# Nanobody mutations at a helix and loop of Cas2

A lone valine, flanked in its helix by a glutamate and a histidine, marks this site on bacterial Cas2, a CRISPR-associated endoribonuclease. All structures and outcomes described here were predicted computationally, not measured.

Target sequence: MHVVIAFDVSDNRARYRVVRVLKGYARRVQKSVFEAVDLDRASYLRMRSLVEVHIDPSTDSVRYYRLCGSCVERVEHYGVGPGVLDGPEICEVV

Starting nanobody: QVQLVESGGGLVQAGGSLRLSCAASGFTFGTNAMYWYRQAPGKEREWVAAIGIFTDITEYADSVKGRFTISRDNAKNTVYLQMNSLKPEDTAVYYCYVYDDEEYWGQGTQVTVSA

Co-folded model of the target and the binder:
Amino acid sequence: MHVVIAFDVSDNRARYRVVRVLKGYARRVQKSVFEAVDLDRASYLRMRSLVEVHIDPSTDSVRYYRLCGSCVERVEHYGVGPGVLDGPEICEVV
Amino acid sequence: QVQLVESGGGLVQAGGSLRLSCAASGFTFGTNAMYWYRQAPGKEREWVAAIGIFTDITEYADSVKGRFTISRDNAKNTVYLQMNSLKPEDTAVYYCYVYDDEEYWGQGTQVTVSA
């Protein structure tokens, strides 16, 4: 599945922990927006569980936009930053 | 209709232990993170502990880390808070919380820790 993750977390420490978790599953495309490509359901559920224990849901929020294949092609990008739903950065530099 | 009912509060001496329970109904229990909050007199309600949908994924406020343990039993639709090495500053009303399309709070259970 392809997932866009957007969050609004007020506490700096909690926000840092959310970012650390999301970097293990997705690419940061904006300050508070991450994109995951080809994420299986087990990884998606684990990512959600790890994110959600670090936030205060009474003051913070996280949105998970699960996109179908045709919906992915309709996502558009304007301005600086990584392209839309780019694959994970490949670390092959020797 | 979502309902959360806390129990297990009471009066305990410093250094003692209590186990709180939160019985949940009216939603699919195994699909939501569950939380404990507390509110001391004259203070704002504060986040205490969280447990994800996987029982091994937990997090705690710094003030209780190492002393409190959150757990869940999805078969019983119940969340627990084991409170060890209690201190007078842990005195508060403890609330169970879940988000399922909207916020739901329990009625709270009083914990009083005497010196």

Numbering is sequential along each chain, not by an antibody scheme. Residues are the nanobody's unless labelled as the target's. Each candidate was made from, and compared with, the best design so far.

## 1. I57L + Y97E

Ile57 in CDR2 lay against target Ser49, Leu50 and Val53, and Tyr97 in CDR3 against target Pro57. Replacing both was predicted to be very harmful. No reliable binding pose emerged, perhaps because leucine fitted the helix differently or glutamate made a poor partner for proline.

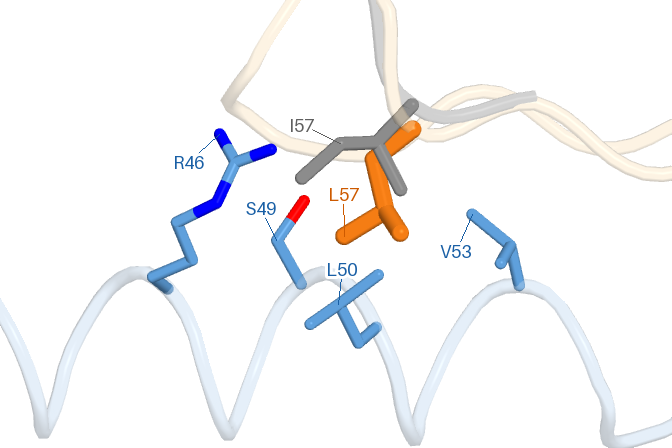
I57L overlaid on the earlier pose near target Arg46, Ser49, Leu50 and Val53, with old side chains gray, new ones orange and target residues blue. Only one of the repeated predictions is pictured each time, with dashes for its possible hydrogen bonds; the discussion ignores those that don't recur across predictions.

## 2. D56W + E59T

In CDR2, Asp56 had no consistent contact, while Glu59 formed a salt bridge with target Arg17 and touched target Val53. This pair was expected to hurt badly. The nanobody's placement became uncertain, possibly through tryptophan's bulk or threonine's shorter reach.

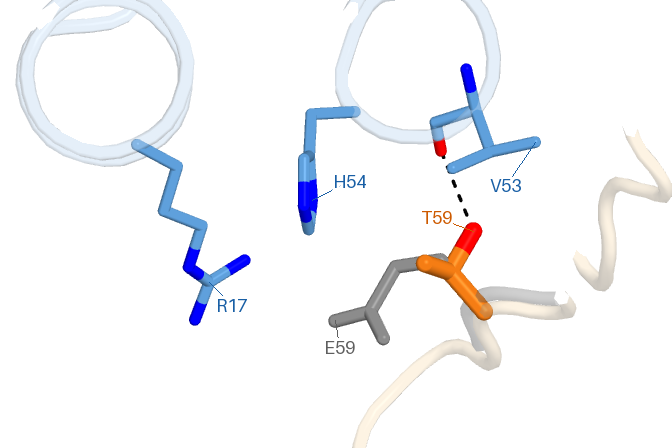
E59T with target Arg17, Val53 and His54.

## 3. D56E + E103Q

Asp56 lacked a steady partner, and Glu103 in CDR3 only grazed target Ser58. The mutations were predicted to be helpful and were carried forward. Glu56 formed a salt bridge with target Arg46, Gln103 brushed target Pro57 and Ser58, and Ile53 lost contact with target Leu45. Glutamate's extra methylene plausibly brought the charge within reach, although neither mutation was tried alone.

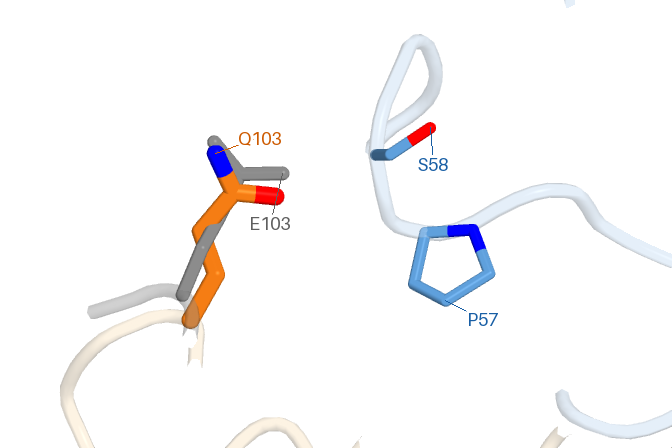
E103Q with target Pro57 and Ser58.

## 4. A33T

Ala33 in CDR1 made no lasting contact. Threonine was expected to help, and this candidate became the best design so far. Thr33 rested against target Glu52 and hydrogen-bonded to it, while Ile53 regained target Leu45. A small side chain with a hydroxyl probably suited the neighboring glutamate.

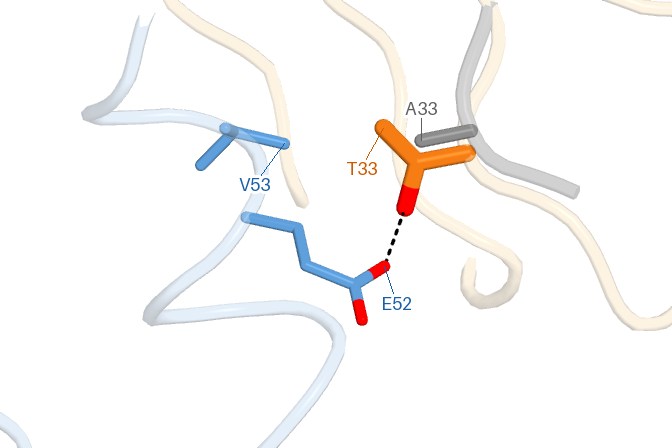
A33T with target Glu52 and Val53.

## 5. Y35N + I51M + E59W

Tyr35 in CDR1 hydrogen-bonded to the backbone of target Glu52 and lay against target Pro57. Ile51 in CDR2 grazed target Val53, while Glu59 engaged target Arg17, Val53 and His54. The combination was predicted to be severely harmful, leaving no dependable pose. Losing the tyrosine ring or crowding position 59 could have been responsible.

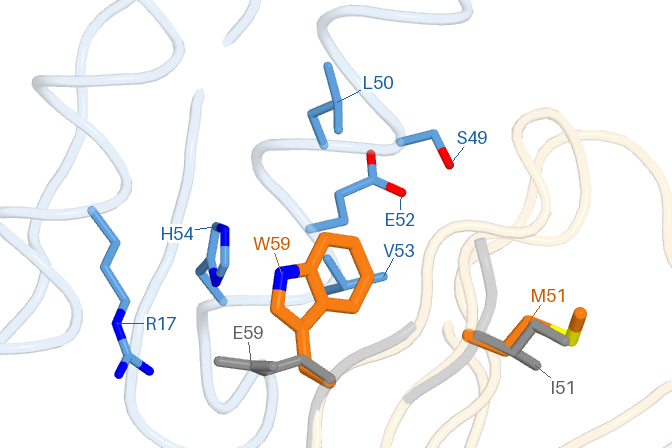
E59W and I51M overlaid on the earlier pose near target Arg17, Val53 and His54.

## 6. T33H + I51M + F54E

Thr33 bonded to target Glu52, Ile51 skimmed target Val53, and Phe54 in CDR2 covered target Leu45 and Arg46. Together the mutations were expected to hurt greatly. His33 kept the hydrogen bond and added contact with target Ser49, and Met51 remained marginal. Glu54, however, only brushed target Leu45 and Ser49. Ile53 lost its packing and backbone hydrogen bond, and Glu56 its salt bridge, suggesting that replacing an aromatic ring with a charge had loosened CDR2.

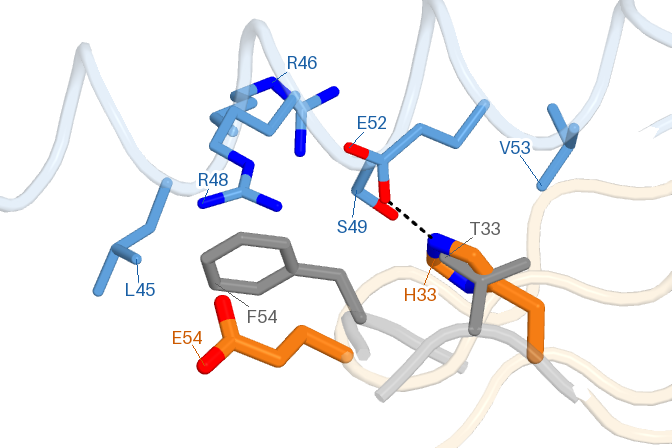
T33H and F54E with target Leu45, Arg46, Ser49 and Glu52.

## 7. Y35T

Tyr35 spanned the target's helix and loop, from the Glu52 backbone to Pro57. This mutation alone was predicted to be highly harmful. The complex no longer had a well-defined arrangement. Threonine retains a hydroxyl but was probably too short to replace either the hydrogen bond or the ring's packing.

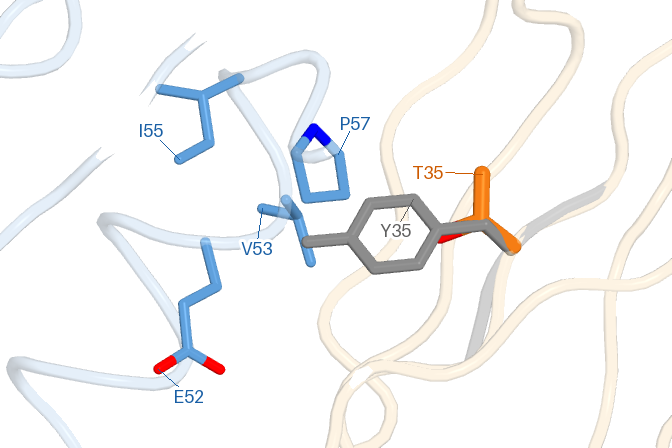
Y35T overlaid on the earlier pose near target Glu52, Val53, Ile55 and Pro57.

## 8. Y35H + I51A + I57L

Tyr35 met target Glu52 and Pro57, Ile51 grazed target Val53, and Ile57 lay across target Arg46, Ser49, Leu50 and Val53. Changing all three was expected to hurt substantially, and no convincing pose resulted. Histidine may have lacked tyrosine's reach, though the aliphatic replacements could also have disturbed CDR2.

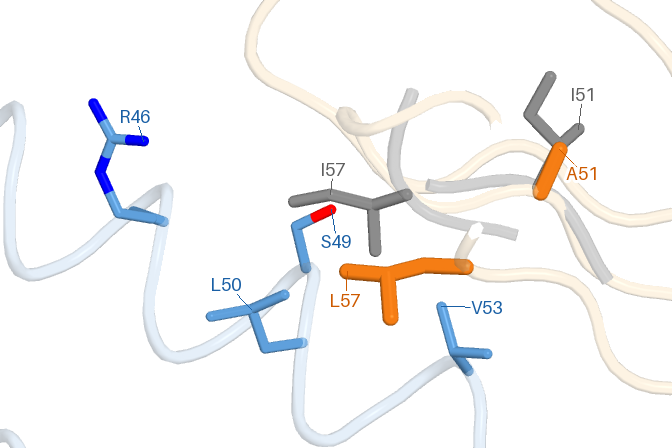
I57L and I51A with target Arg46, Ser49, Leu50 and Val53.

## 9. I51V + F54N + E59F

Ile51 made little contact, Phe54 rested on target Leu45 and Arg46, and Glu59 met target Arg17, Val53 and His54. The prediction was that this set would be very harmful. With the pose unresolved, lost hydrophobic cover at 54 and a ring replacing a polar chain at 59 both remained plausible causes.

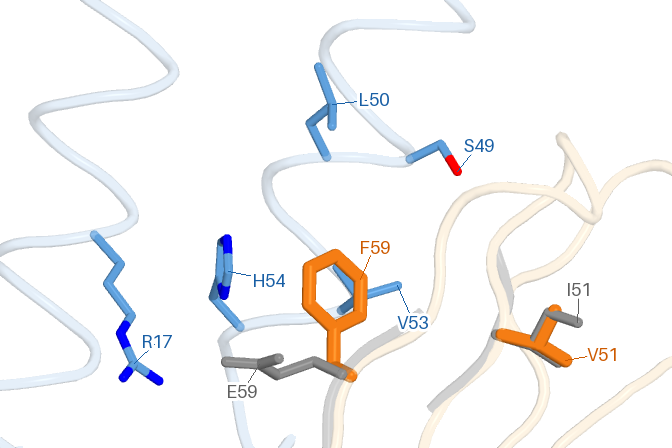
E59F and I51V overlaid on the earlier pose near target Arg17, Val53 and His54.

## 10. Y35K + A50L + I57S

Tyr35 engaged target Glu52 and Pro57, Ala50 in CDR2 sat against target Val53, and Ile57 ran along the same helix. These mutations were expected to hurt severely. The nanobody found no settled position, perhaps because two packing side chains were lost while a snug spot gained bulk.

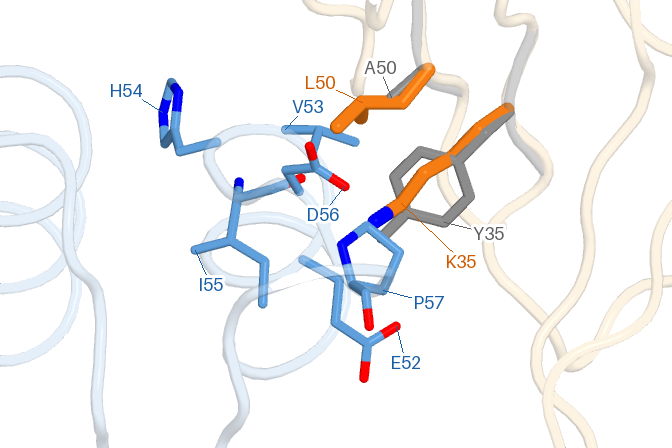
Y35K and A50L overlaid on the earlier pose near target Glu52, Val53 and Pro57.

## 11. A50F

The methyl group of Ala50 touched target Val53. Phenylalanine here was predicted to be strongly harmful, and gave no trustworthy pose. Although a ring suits valine chemically, there was probably no room for one.

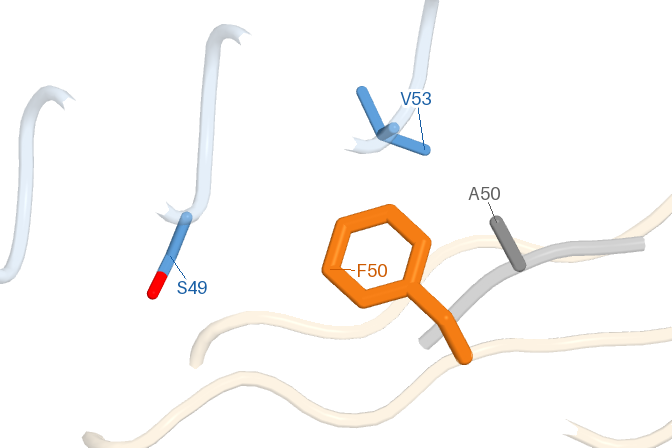
A50F with target Ser49 and Val53.

## 12. G52L + I53L

In CDR2, Gly52 lightly touched target Ser49 and Val53. Ile53 leaned on target Leu45 and hydrogen-bonded through its backbone to target Ser49. The two leucines were expected to hurt considerably. The binding mode became unclear, possibly because a side chain at 52 pushed the loop away from the helix.

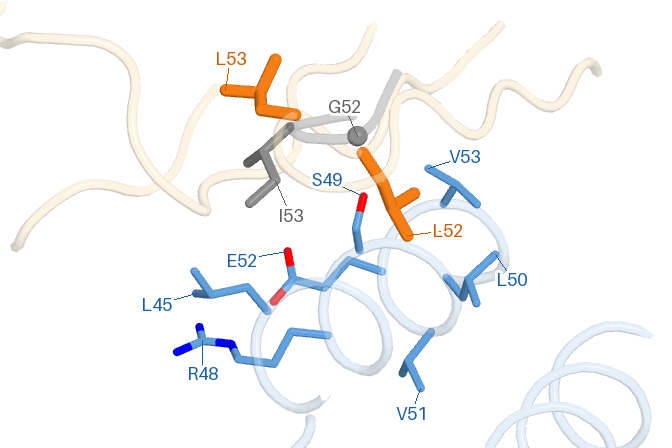
G52L and I53L overlaid on the earlier pose near target Leu45, Ser49 and Val53.

## 13. T33N + F54T + Y97V

Thr33 bonded to target Glu52, Phe54 covered target Leu45 and Arg46, and Tyr97 touched target Pro57. This trio was predicted to be very harmful and yielded no credible pose. Removing rings at both ends of the site offered a likely explanation, though the individual effects were not separated.

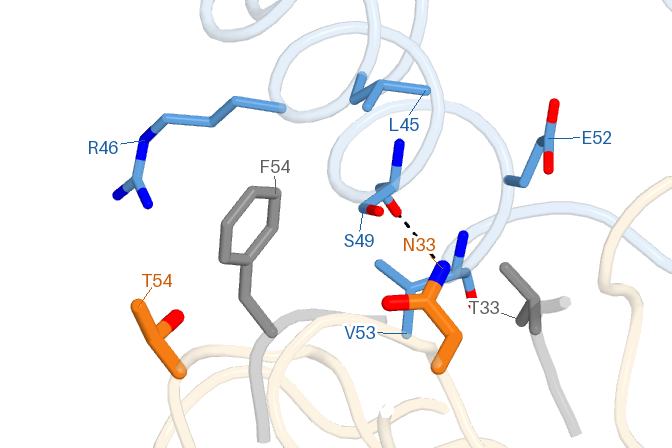
T33N and F54T with target Leu45, Arg46 and Glu52.

## 14. G30S + T55P + D101G

Gly30 in CDR1, Thr55 in CDR2 and Asp101 in CDR3 had no steady target partners. The mutations were expected to help, and all were retained. Their replacements made no steady contacts either, so contacts did not explain the gain. Altered loop flexibility was one possibility.

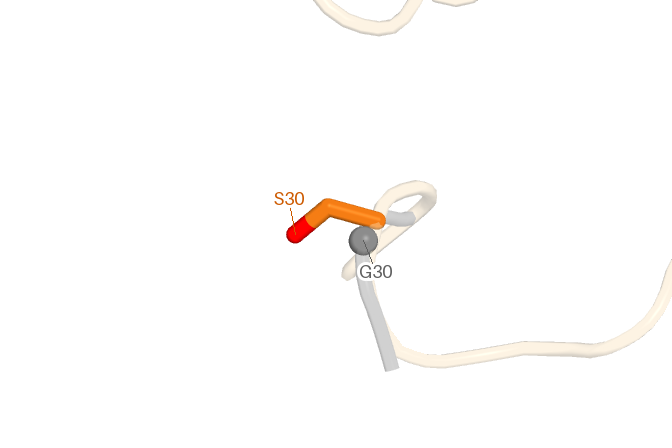
G30S, with no target residue close enough to be drawn.

## 15. E59Q

Glu59 paired with target Arg17 and lay against target Val53 and His54. Glutamine was predicted to be harmless but no better, and was not adopted. Gln59 kept the packing and traded the salt bridge for a hydrogen bond to target His54, suggesting that length and polarity mattered more than charge.

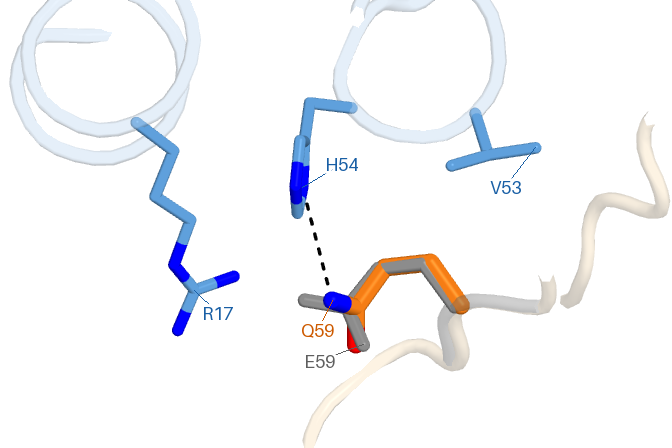
E59Q with target Arg17, Val53 and His54.

## 16. T28S + T33A + I57Y

Thr28 in CDR1 had no regular contact, Thr33 bonded to target Glu52, and Ile57 covered target Arg46, Ser49, Leu50 and Val53. The combination was expected to hurt. Ser28 still had no partner, and Ala33 merely grazed target Glu52. Tyr57 hydrogen-bonded to target Arg46 but lost target Val53. Elsewhere, Glu59 gained a hydrogen bond to target His54 and Gln103 left target Ser58. The new bonds apparently did not offset the losses.

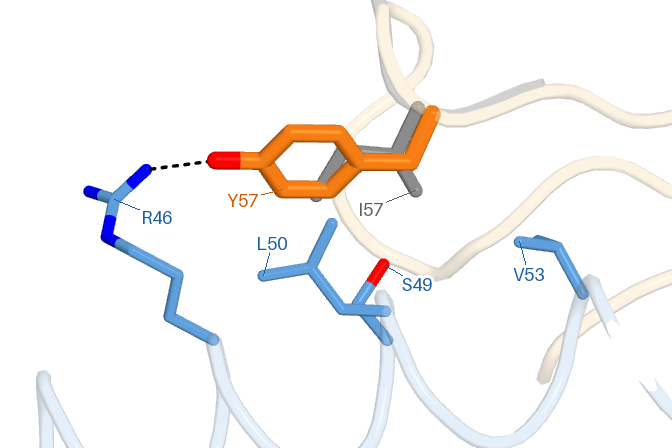
I57Y with target Arg46, Ser49, Leu50 and Val53.

## What the predictions favored

Candidate 14 was the best overall, carrying G30S + A33T + T55P + D56E + D101G + E103Q. It was predicted to be far better than the start, with a confidently modelled interface.

Final nanobody: QVQLVESGGGLVQAGGSLRLSCAASGFTFSTNTMYWYRQAPGKEREWVAAIGIFPEITEYADSVKGRFTISRDNAKNTVYLQMNSLKPEDTAVYYCYVYDGEQYWGQGTQVTVSA

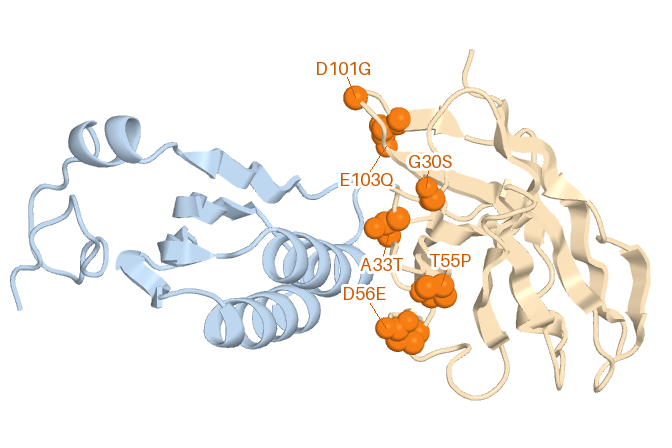
The final complex, with the target pale blue, the nanobody pale orange and side chains differing from the start as orange spheres.

The predictions favored close hydrophobic packing along the target helix: a small Ala50 and an aliphatic Ile57 against target Val53, with Ile53 and aromatic Phe54 over target Leu45. They favored tyrosine's length and hydroxyl at 35, reaching the target's Glu52 backbone and Pro57, and a small hydrogen-bond donor at 33. Tyr97, Gln103 and framework Tyr37, Trp47 and Trp105 completed the contacts with the target loop.

Acidic Glu56, Glu59 and framework Asp62 paired with target Arg46, Arg17 and Arg13, respectively, although glutamine served about equally well at 59.

The clearest things to avoid were shortening Tyr35 and adding bulk at 50, each predicted to be very harmful in a single mutation. Enlarging Gly52, replacing Ile57 or removing the rings at 54 and 97 was also disfavored, but only in combinations, so their individual costs remained uncertain.